Editing a nanobody against an archaeal DUF1320 protein

The target is a DUF1320 domain-containing protein from a Nitrososphaeria archaeon, and the sequence used may be just one domain of it.

Target sequence: MYVRYASKSMVIERLVPNPSERLEFENIYGADIESKLQAADAFIDAMLQGYVDVPLNDPPRILMEAAADCAAALFLFDRKDVESARELMARCEKLVEVFRSRFRYFGLAGATE

The site is mostly helical, with adjoining loops. One stretch runs from L15 to Y29 and the other from F75 to S84, and both mix hydrophobic and charged side chains. The binder is a 125-residue nanobody.

Starting sequence: QVQLVESGGGSVQAGGSLRLSCAASGNISSIYNMGWFRQGPGKEREGVASILTSDGSTYYTDSVKGRFTISQDNAKNTIYLQMNSLKPEDTAMYFCAGSRTDLPGGIFQGLYKYWGRGTQVTVSS

Co-folded model of the target and the binder:
Amino acid sequence: MYVRYASKSMVIERLVPNPSERLEFENIYGADIESKLQAADAFIDAMLQGYVDVPLNDPPRILMEAAADCAAALFLFDRKDVESARELMARCEKLVEVFRSRFRYFGLAGATE
Amino acid sequence: QVQLVESGGGSVQAGGSLRLSCAASGNISSIYNMGWFRQGPGKEREGVASILTSDGSTYYTDSVKGRFTISQDNAKNTIYLQMNSLKPEDTAMYFCAGSRTDLPGGIFQGLYKYWGRGTQVTVSS
């Protein structure tokens, strides 16, 4: 399944700051990271519902960064590092909030009655 | 907070052995992975070995496999690194590190939150 907001490398860079360790990390955990990116895309689309039409054809950098943060957070939740995961999830949510703040909520306005 | 204190470093001739210890104290219940890292002269810090605190499973970097052994004594909240067949390239400052992340298949520096001050190991030829 294709991931449209962020890449595996963006997630791995957050988890493994040392470039020389990234290939081994990807070999071991790459499939897990891909699964978390799919979940992060769905989570971001849910947070954008009612503010913009989803999915976005050309997502801006801020949403790419949010997706990488969210995917990294989901990975760390599975690996029991709840404190680090919460920090990254909060960053993800804040980035999405900043993006959507430039739009009015229209979800209820779209209802026919 | 968590405190990690290394001991057992020193100087030894090539072919010799050393045993490093790392005692953990403080709020350690959320540490799922303990490991040893090292930093040689002019080099980046690299992972050496790790152990999961729950089941004792271990991981080693290729350069030390067969020569180094990581182990734990959960009653003392201590991990050890038995270093055999030491080589001059093993010369480094050795650091104990702890992670809240349960990662059984590797040793990745950015996932270790707690660090000791290090103990020097010098291997002369």

Numbering is sequential along each chain and follows no antibody scheme. All structures and binding outcomes here are computed, and none is measured in an assay. Each mutant is built on the best design so far, called the reference, and compared with it. The first reference is the starting nanobody, which the model cannot place reliably on the target.

The first mutant combines Y32K in CDR1, Y59I in CDR2 and F108M in CDR3, and it is a poorer predicted binder. Three aromatic rings go at once, but neither design has a dependable placement, so there are no contacts to compare and no single edit to blame. The starting sequence stays the reference.

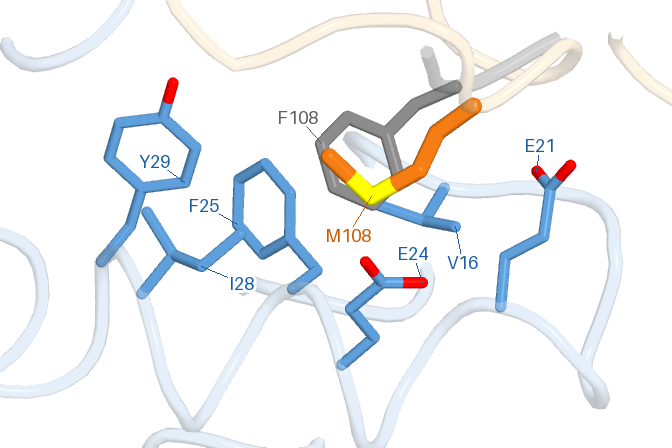
F108M near target V16, E21, E24, F25, I28 and Y29, with the old side chain in gray, the new one in orange and target residues in blue. These views use one predicted model apiece and draw its polar contacts as dashes; the text counts only contacts that most of the models share.

With G105K in CDR3, predicted affinity rises sharply. The nanobody now has a defined position, in which K105 lies against target I28 and makes a backbone hydrogen bond to target Y29. No salt bridge appears for the lysine, so the benefit may come from its hydrocarbon stem covering I28, or from a loop that is less floppy without the glycine. This mutant becomes the reference.

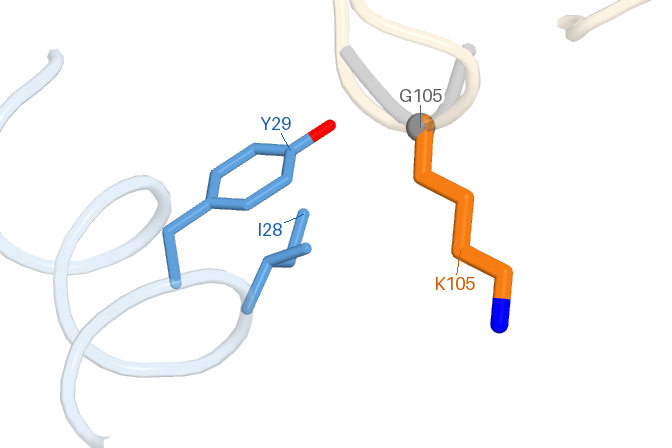
G105K beside target I28 and Y29.

R100L, also in CDR3, leaves predicted binding about the same. The arginine rests on target D81, forms salt bridges with D81 and E83, and hydrogen-bonds to S84, whereas leucine only grazes R79, K80 and D81. Meanwhile, binder P104 gains contact with target Y29, and binder G110 a backbone hydrogen bond to target E21. These may offset the loss, or the exposed salt bridges may simply be worth little. R100 stays.

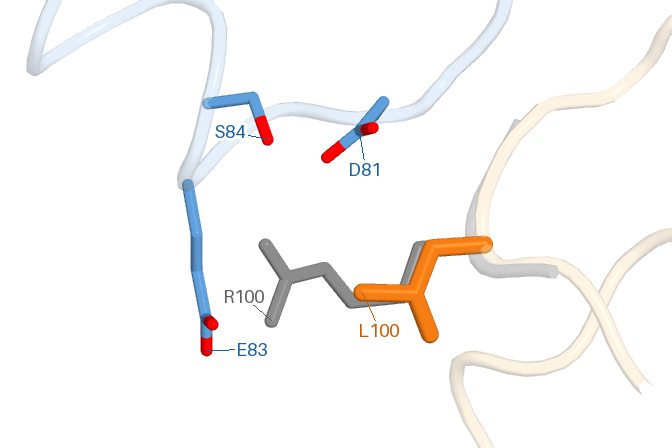
R100L with target D81, E83 and S84.

The CDR3 edit G106L makes predicted binding much weaker. Glycine only skims target E24 and I28, and leucine does no more than skim Y29. The loop's other contacts shift: binder T101 leaves target R79, D102 gains a salt bridge and a backbone hydrogen bond there, and R100 meets target E83. Those changes don't account for so large a drop, though the loop may need glycine's backbone freedom. The edit is dropped.

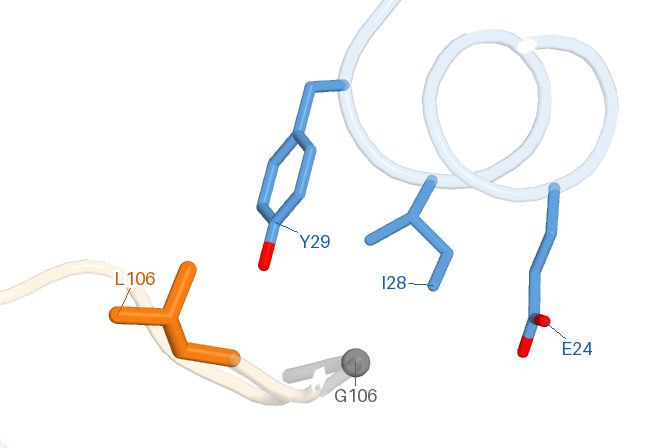
G106L near target E24, I28 and Y29.

Next door, I107R is far inferior by the score. Isoleucine has only a glancing contact with target E21, and with arginine the model loses any reliable placement of the nanobody. A positive charge beside a glutamate sounds attractive, but the isoleucine may be supporting the fold of CDR3 itself, which target contacts would not reveal. I107 is kept.

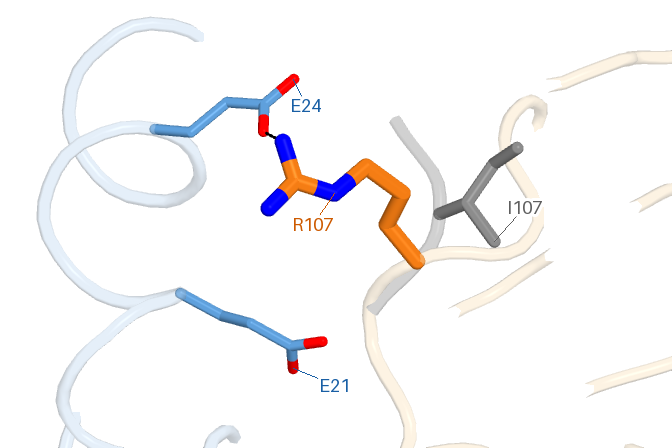
I107R near target E21 and E24.

Predicted affinity falls with Q109W, further along CDR3. Both residues make a backbone hydrogen bond to target E21, and tryptophan adds contact with target N18. However, binder R100 loses its salt bridge to target D81 and its hydrogen bond to S84, while binder F108 comes away from target Y29. The bulky ring seems to buy a local contact by disturbing the rest of the loop, and the reference is unchanged.

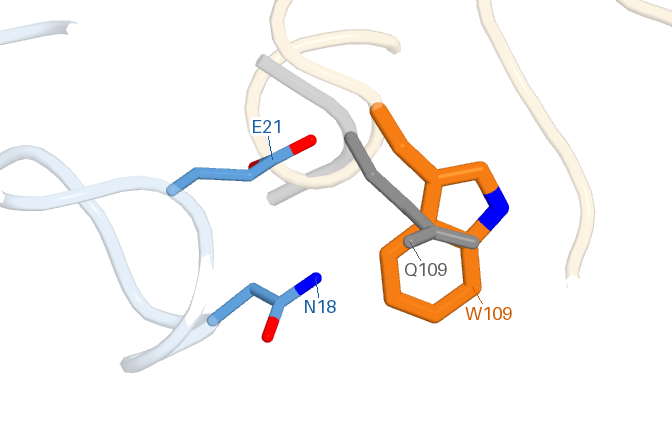
Q109W with target N18 and E21.

Y32F in CDR1 gives a better predicted binder. Either ring sits against target K80, so removing the hydroxyl preserves that contact. The gains are elsewhere: binder S54 hydrogen-bonds to K80, P104 meets target Y29, and G110 makes a backbone hydrogen bond to target E21. A slightly smaller residue may let the nanobody settle more closely. The new reference carries F32 and K105.

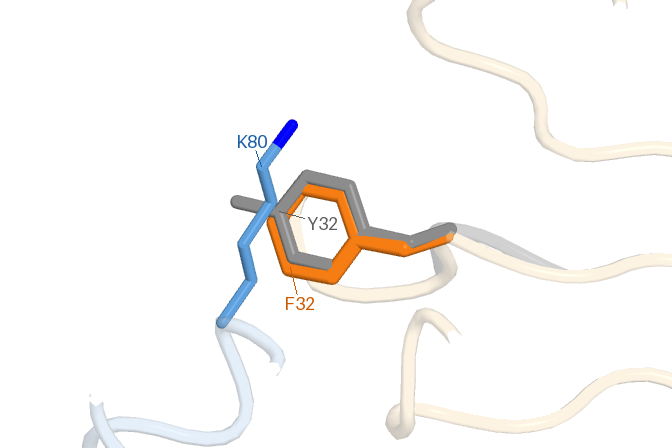
Y32F beside target K80.

The neighbouring CDR1 edit N33T makes no real difference to predicted affinity. Neither residue keeps up a contact with the target. Binder Y59 and T101 gain hydrogen bonds to target E24 and D81, respectively, and R100 touches E83, but S54 loses its bond to K80 and L103 leaves Y29 and F75. The exchange looks roughly even, and N33 stays.

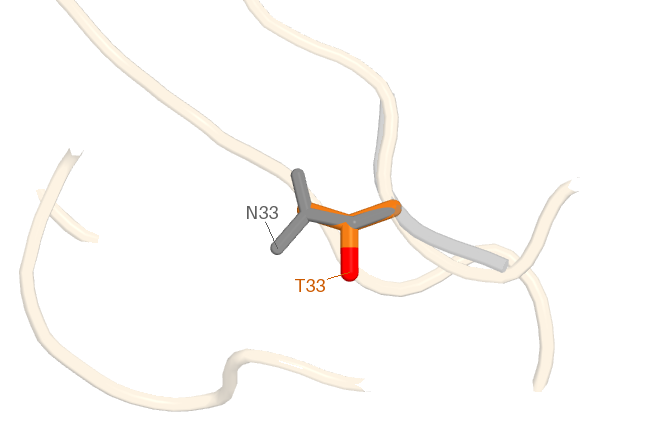
N33T, with no target residue near enough to be drawn.

L111F in CDR3 comes out level by the score. Leucine leans on target V16, while phenylalanine reaches a hydrophobic cluster of target L15, F25, F75 and L76. Binder T101 also gains contact with target D81, but the hydrogen bonds from S54 to K80 and from G110 to E21 disappear. Fitting the ring in may cost as much as burying it returns, so a longer contact list need not mean a better design. L111 remains.

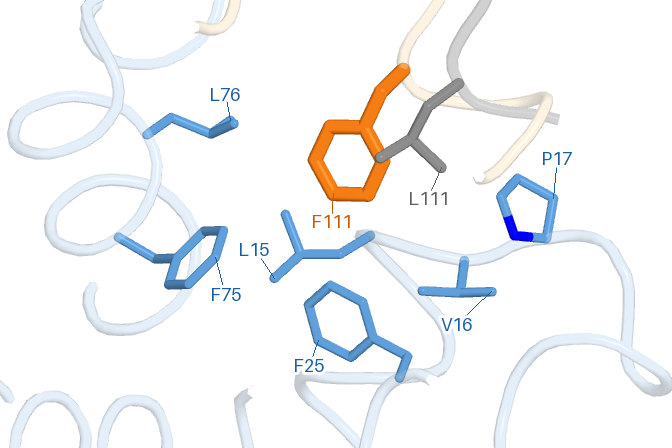
L111F among target L15, V16, P17, F25, F75 and L76.

The next mutant combines F32H in CDR1 with T101V and K113Q in CDR3, and predicted affinity increases. Histidine keeps the ring contact with target K80, and position 113 has no lasting target contact as either residue. Threonine at 101 touches target R79, whereas valine also reaches L76 and D81. Binder S54 loses its bond to K80, R100 its salt bridge to E83, and F108 its contact with Y29. Valine is the visible local gain, but this mutant alone cannot apportion credit. All three edits enter the reference.

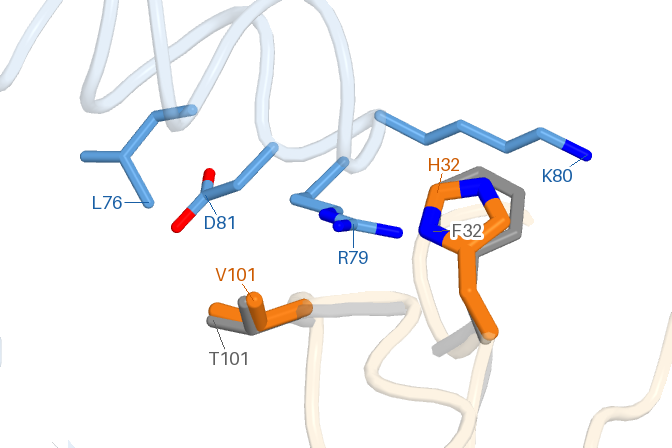
T101V and F32H with target L76, R79, K80 and D81.

F108R in CDR3 is a far poorer predicted binder. Phenylalanine lies across target E21, E24 and F25, and with arginine there is no longer a trustworthy complex. Despite the two glutamates, this patch apparently suits a nonpolar ring that can cover F25 and the carbon portions of the acidic side chains. F108 is retained.

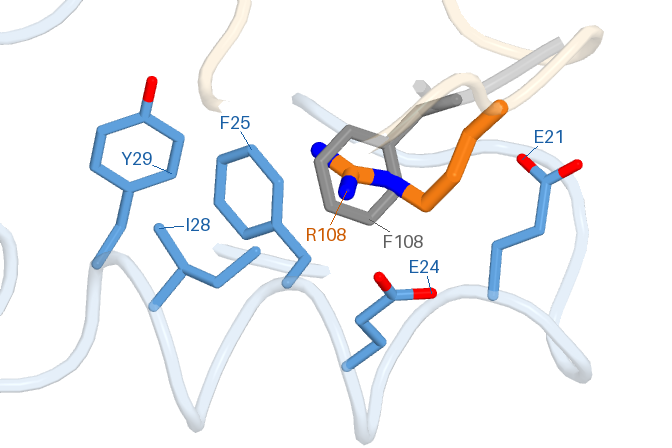
F108R near target E21, E24, F25, I28 and Y29.

Predicted binding holds steady with L111V. Leucine's contact with target V16 thins to a light brush of L15 and V16, while binder L103 picks up target F25. Together with the phenylalanine result, this suggests that position 111 accepts hydrophobic residues of quite different sizes. The reference keeps leucine.

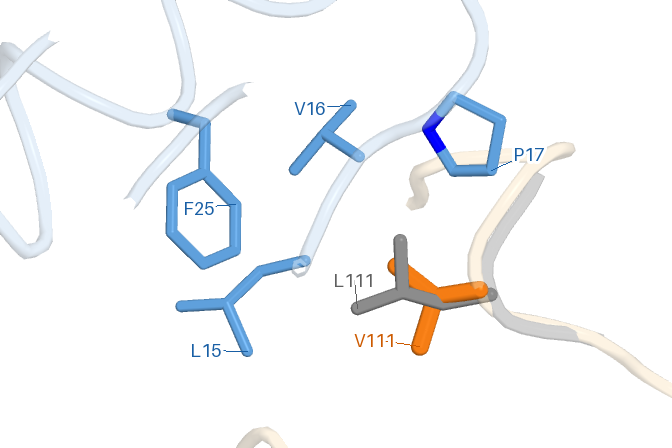
L111V near target L15, V16, P17 and F25.

With S54Y in CDR2 plus R100Y and K105Y in CDR3, predicted affinity decreases steeply. In the reference, S54 just reaches target K80, R100 engages D81 and S84, and K105 holds I28 and Y29. The mutant cannot be docked with any certainty. Since R100 was replaceable earlier, losing its charge seems an incomplete explanation, but the three tyrosines cannot be judged separately. None is kept.

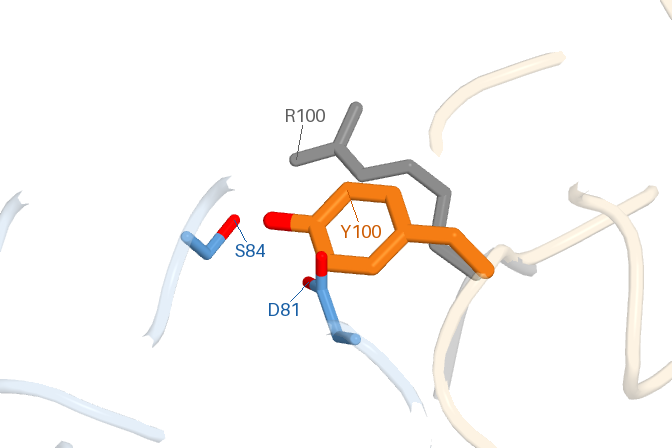
R100Y with target D81 and S84, the mutant laid onto the earlier design's pose.

S54R on its own leaves predicted affinity essentially unchanged. Serine's faint contact with target K80 gives way to an arginine with no persistent partner, and binder D102 loses its salt bridge to K80. This CDR2 position looks peripheral, and that salt bridge seems dispensable here. S54 stays.

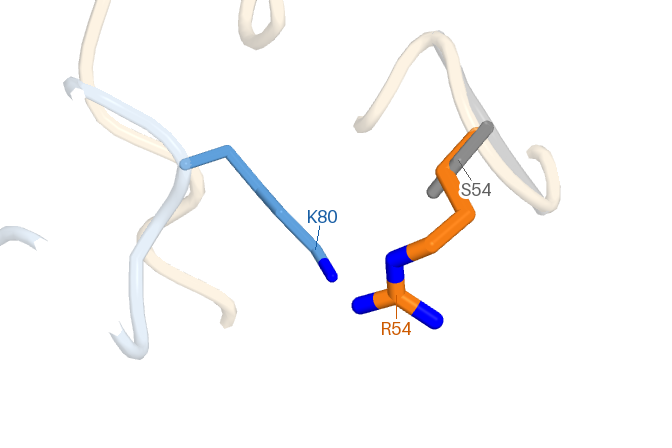
S54R near target K80.

V101T restores the original CDR3 residue, and predicted binding is weaker. Valine's contacts with target L76, R79 and D81 shrink to R79 alone. Binder P104, G110 and L111 also lose their holds on target Y29, E21 and V16, respectively. The two side chains are nearly the same shape, so a methyl probably suits the surface by L76 better than a hydroxyl does. This isolates valine as a contributor to the earlier three-edit gain, and it stays in the reference.

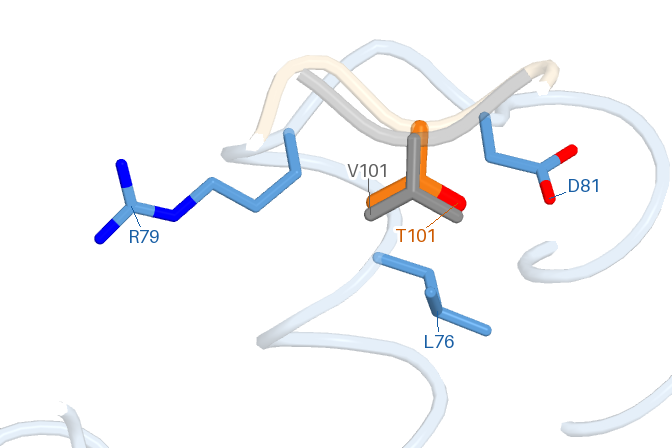
V101T with target L76, R79 and D81.

L103Q, in the middle of CDR3, is inferior by the score. Leucine nestles against target Y29, F75 and R79, while glutamine hardly reaches Y29. The same P104, G110 and L111 contacts vanish again. New ones, from binder Y59 to target E24, R100 to E83 and F108 to Y29, fail to compensate. A polar amide is probably a poor match for this aromatic surface, and L103 is kept.

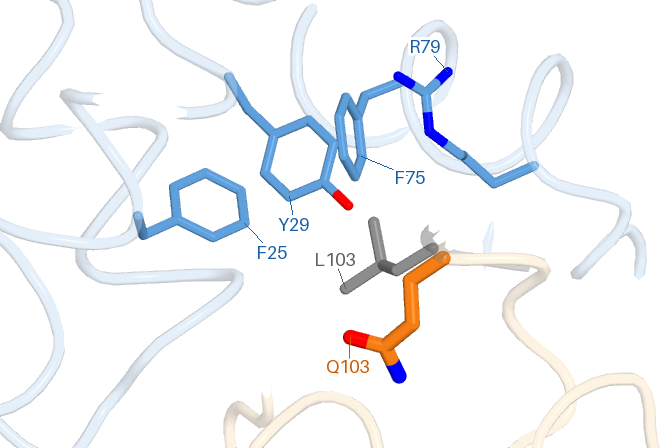
L103Q among target F25, Y29, F75 and R79.

Combining V101K, K105W and G110K in CDR3 makes predicted affinity fall a long way. The original residues touch target L76, R79 and D81 from position 101, I28 and Y29 from 105, and E21 from the backbone of 110. The mutant has no credible placement. A charge beside L76 and R79, a bulky ring at 105 or the loss of a glycine could each be responsible, and all three edits are discarded.

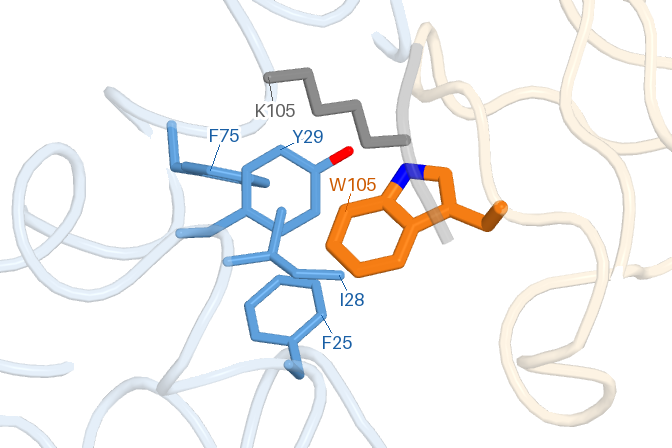
K105W with target F25, I28, Y29 and F75, the mutant laid onto the earlier design's pose.

With L111K, predicted affinity decreases. Leucine's contact with target V16 is replaced by a lysine hydrogen bond to the backbone of target L15, and binder L103 gains F25. Since phenylalanine and valine are both tolerated, the likely trouble is putting a charge into hydrophobic surroundings, where the hydrogen bond does not repay the cost of shedding water. L111 stays.

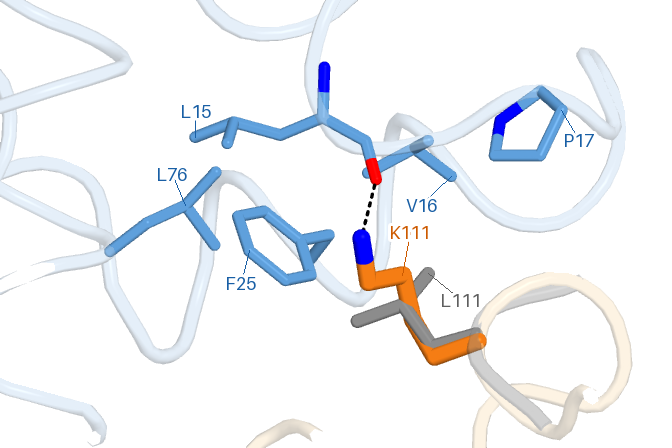
L111K near target L15, V16, P17, F25 and L76.

The best design overall is the reference established by F32H, T101V and K113Q. Relative to the start it carries Y32H, T101V, G105K and K113Q, and it is a far better predicted binder, with a confidently modelled interface.

Final sequence: QVQLVESGGGSVQAGGSLRLSCAASGNISSIHNMGWFRQGPGKEREGVASILTSDGSTYYTDSVKGRFTISQDNAKNTIYLQMNSLKPEDTAMYFCAGSRVDLPKGIFQGLYQYWGRGTQVTVSS

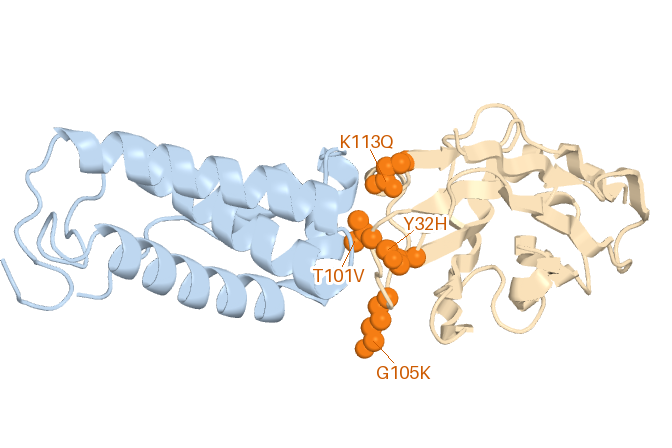
The whole final complex, with the target in pale blue, the binder in pale orange and side chains that differ from the start as orange spheres.

For this target, the predictions favor an interface carried almost entirely by CDR3. They favor nonpolar side chains at its core: valine at 101 against target L76, R79 and D81, leucine at 103 against Y29, F75 and R79, and phenylalanine at 108 over E21, E24 and F25. Lysine at 105, lying on target I28, brings the decisive predicted gain, and position 111 takes leucine, valine or phenylalanine about equally well. Around these, binder P104 touches target Y29, D102 pairs with R79 and K80, the backbone at 109 and 110 bonds to E21, and a ring at 32 rests on K80. Binder positions 33, 54 and 100 each tolerate the single substitution tried.

The predictions disfavor polar or charged replacements at 101, 103, 108 and 111, leucine in place of G106, and tryptophan at 109. Above all, they discourage adding arginine at 107 or 108 just because target glutamates lie nearby.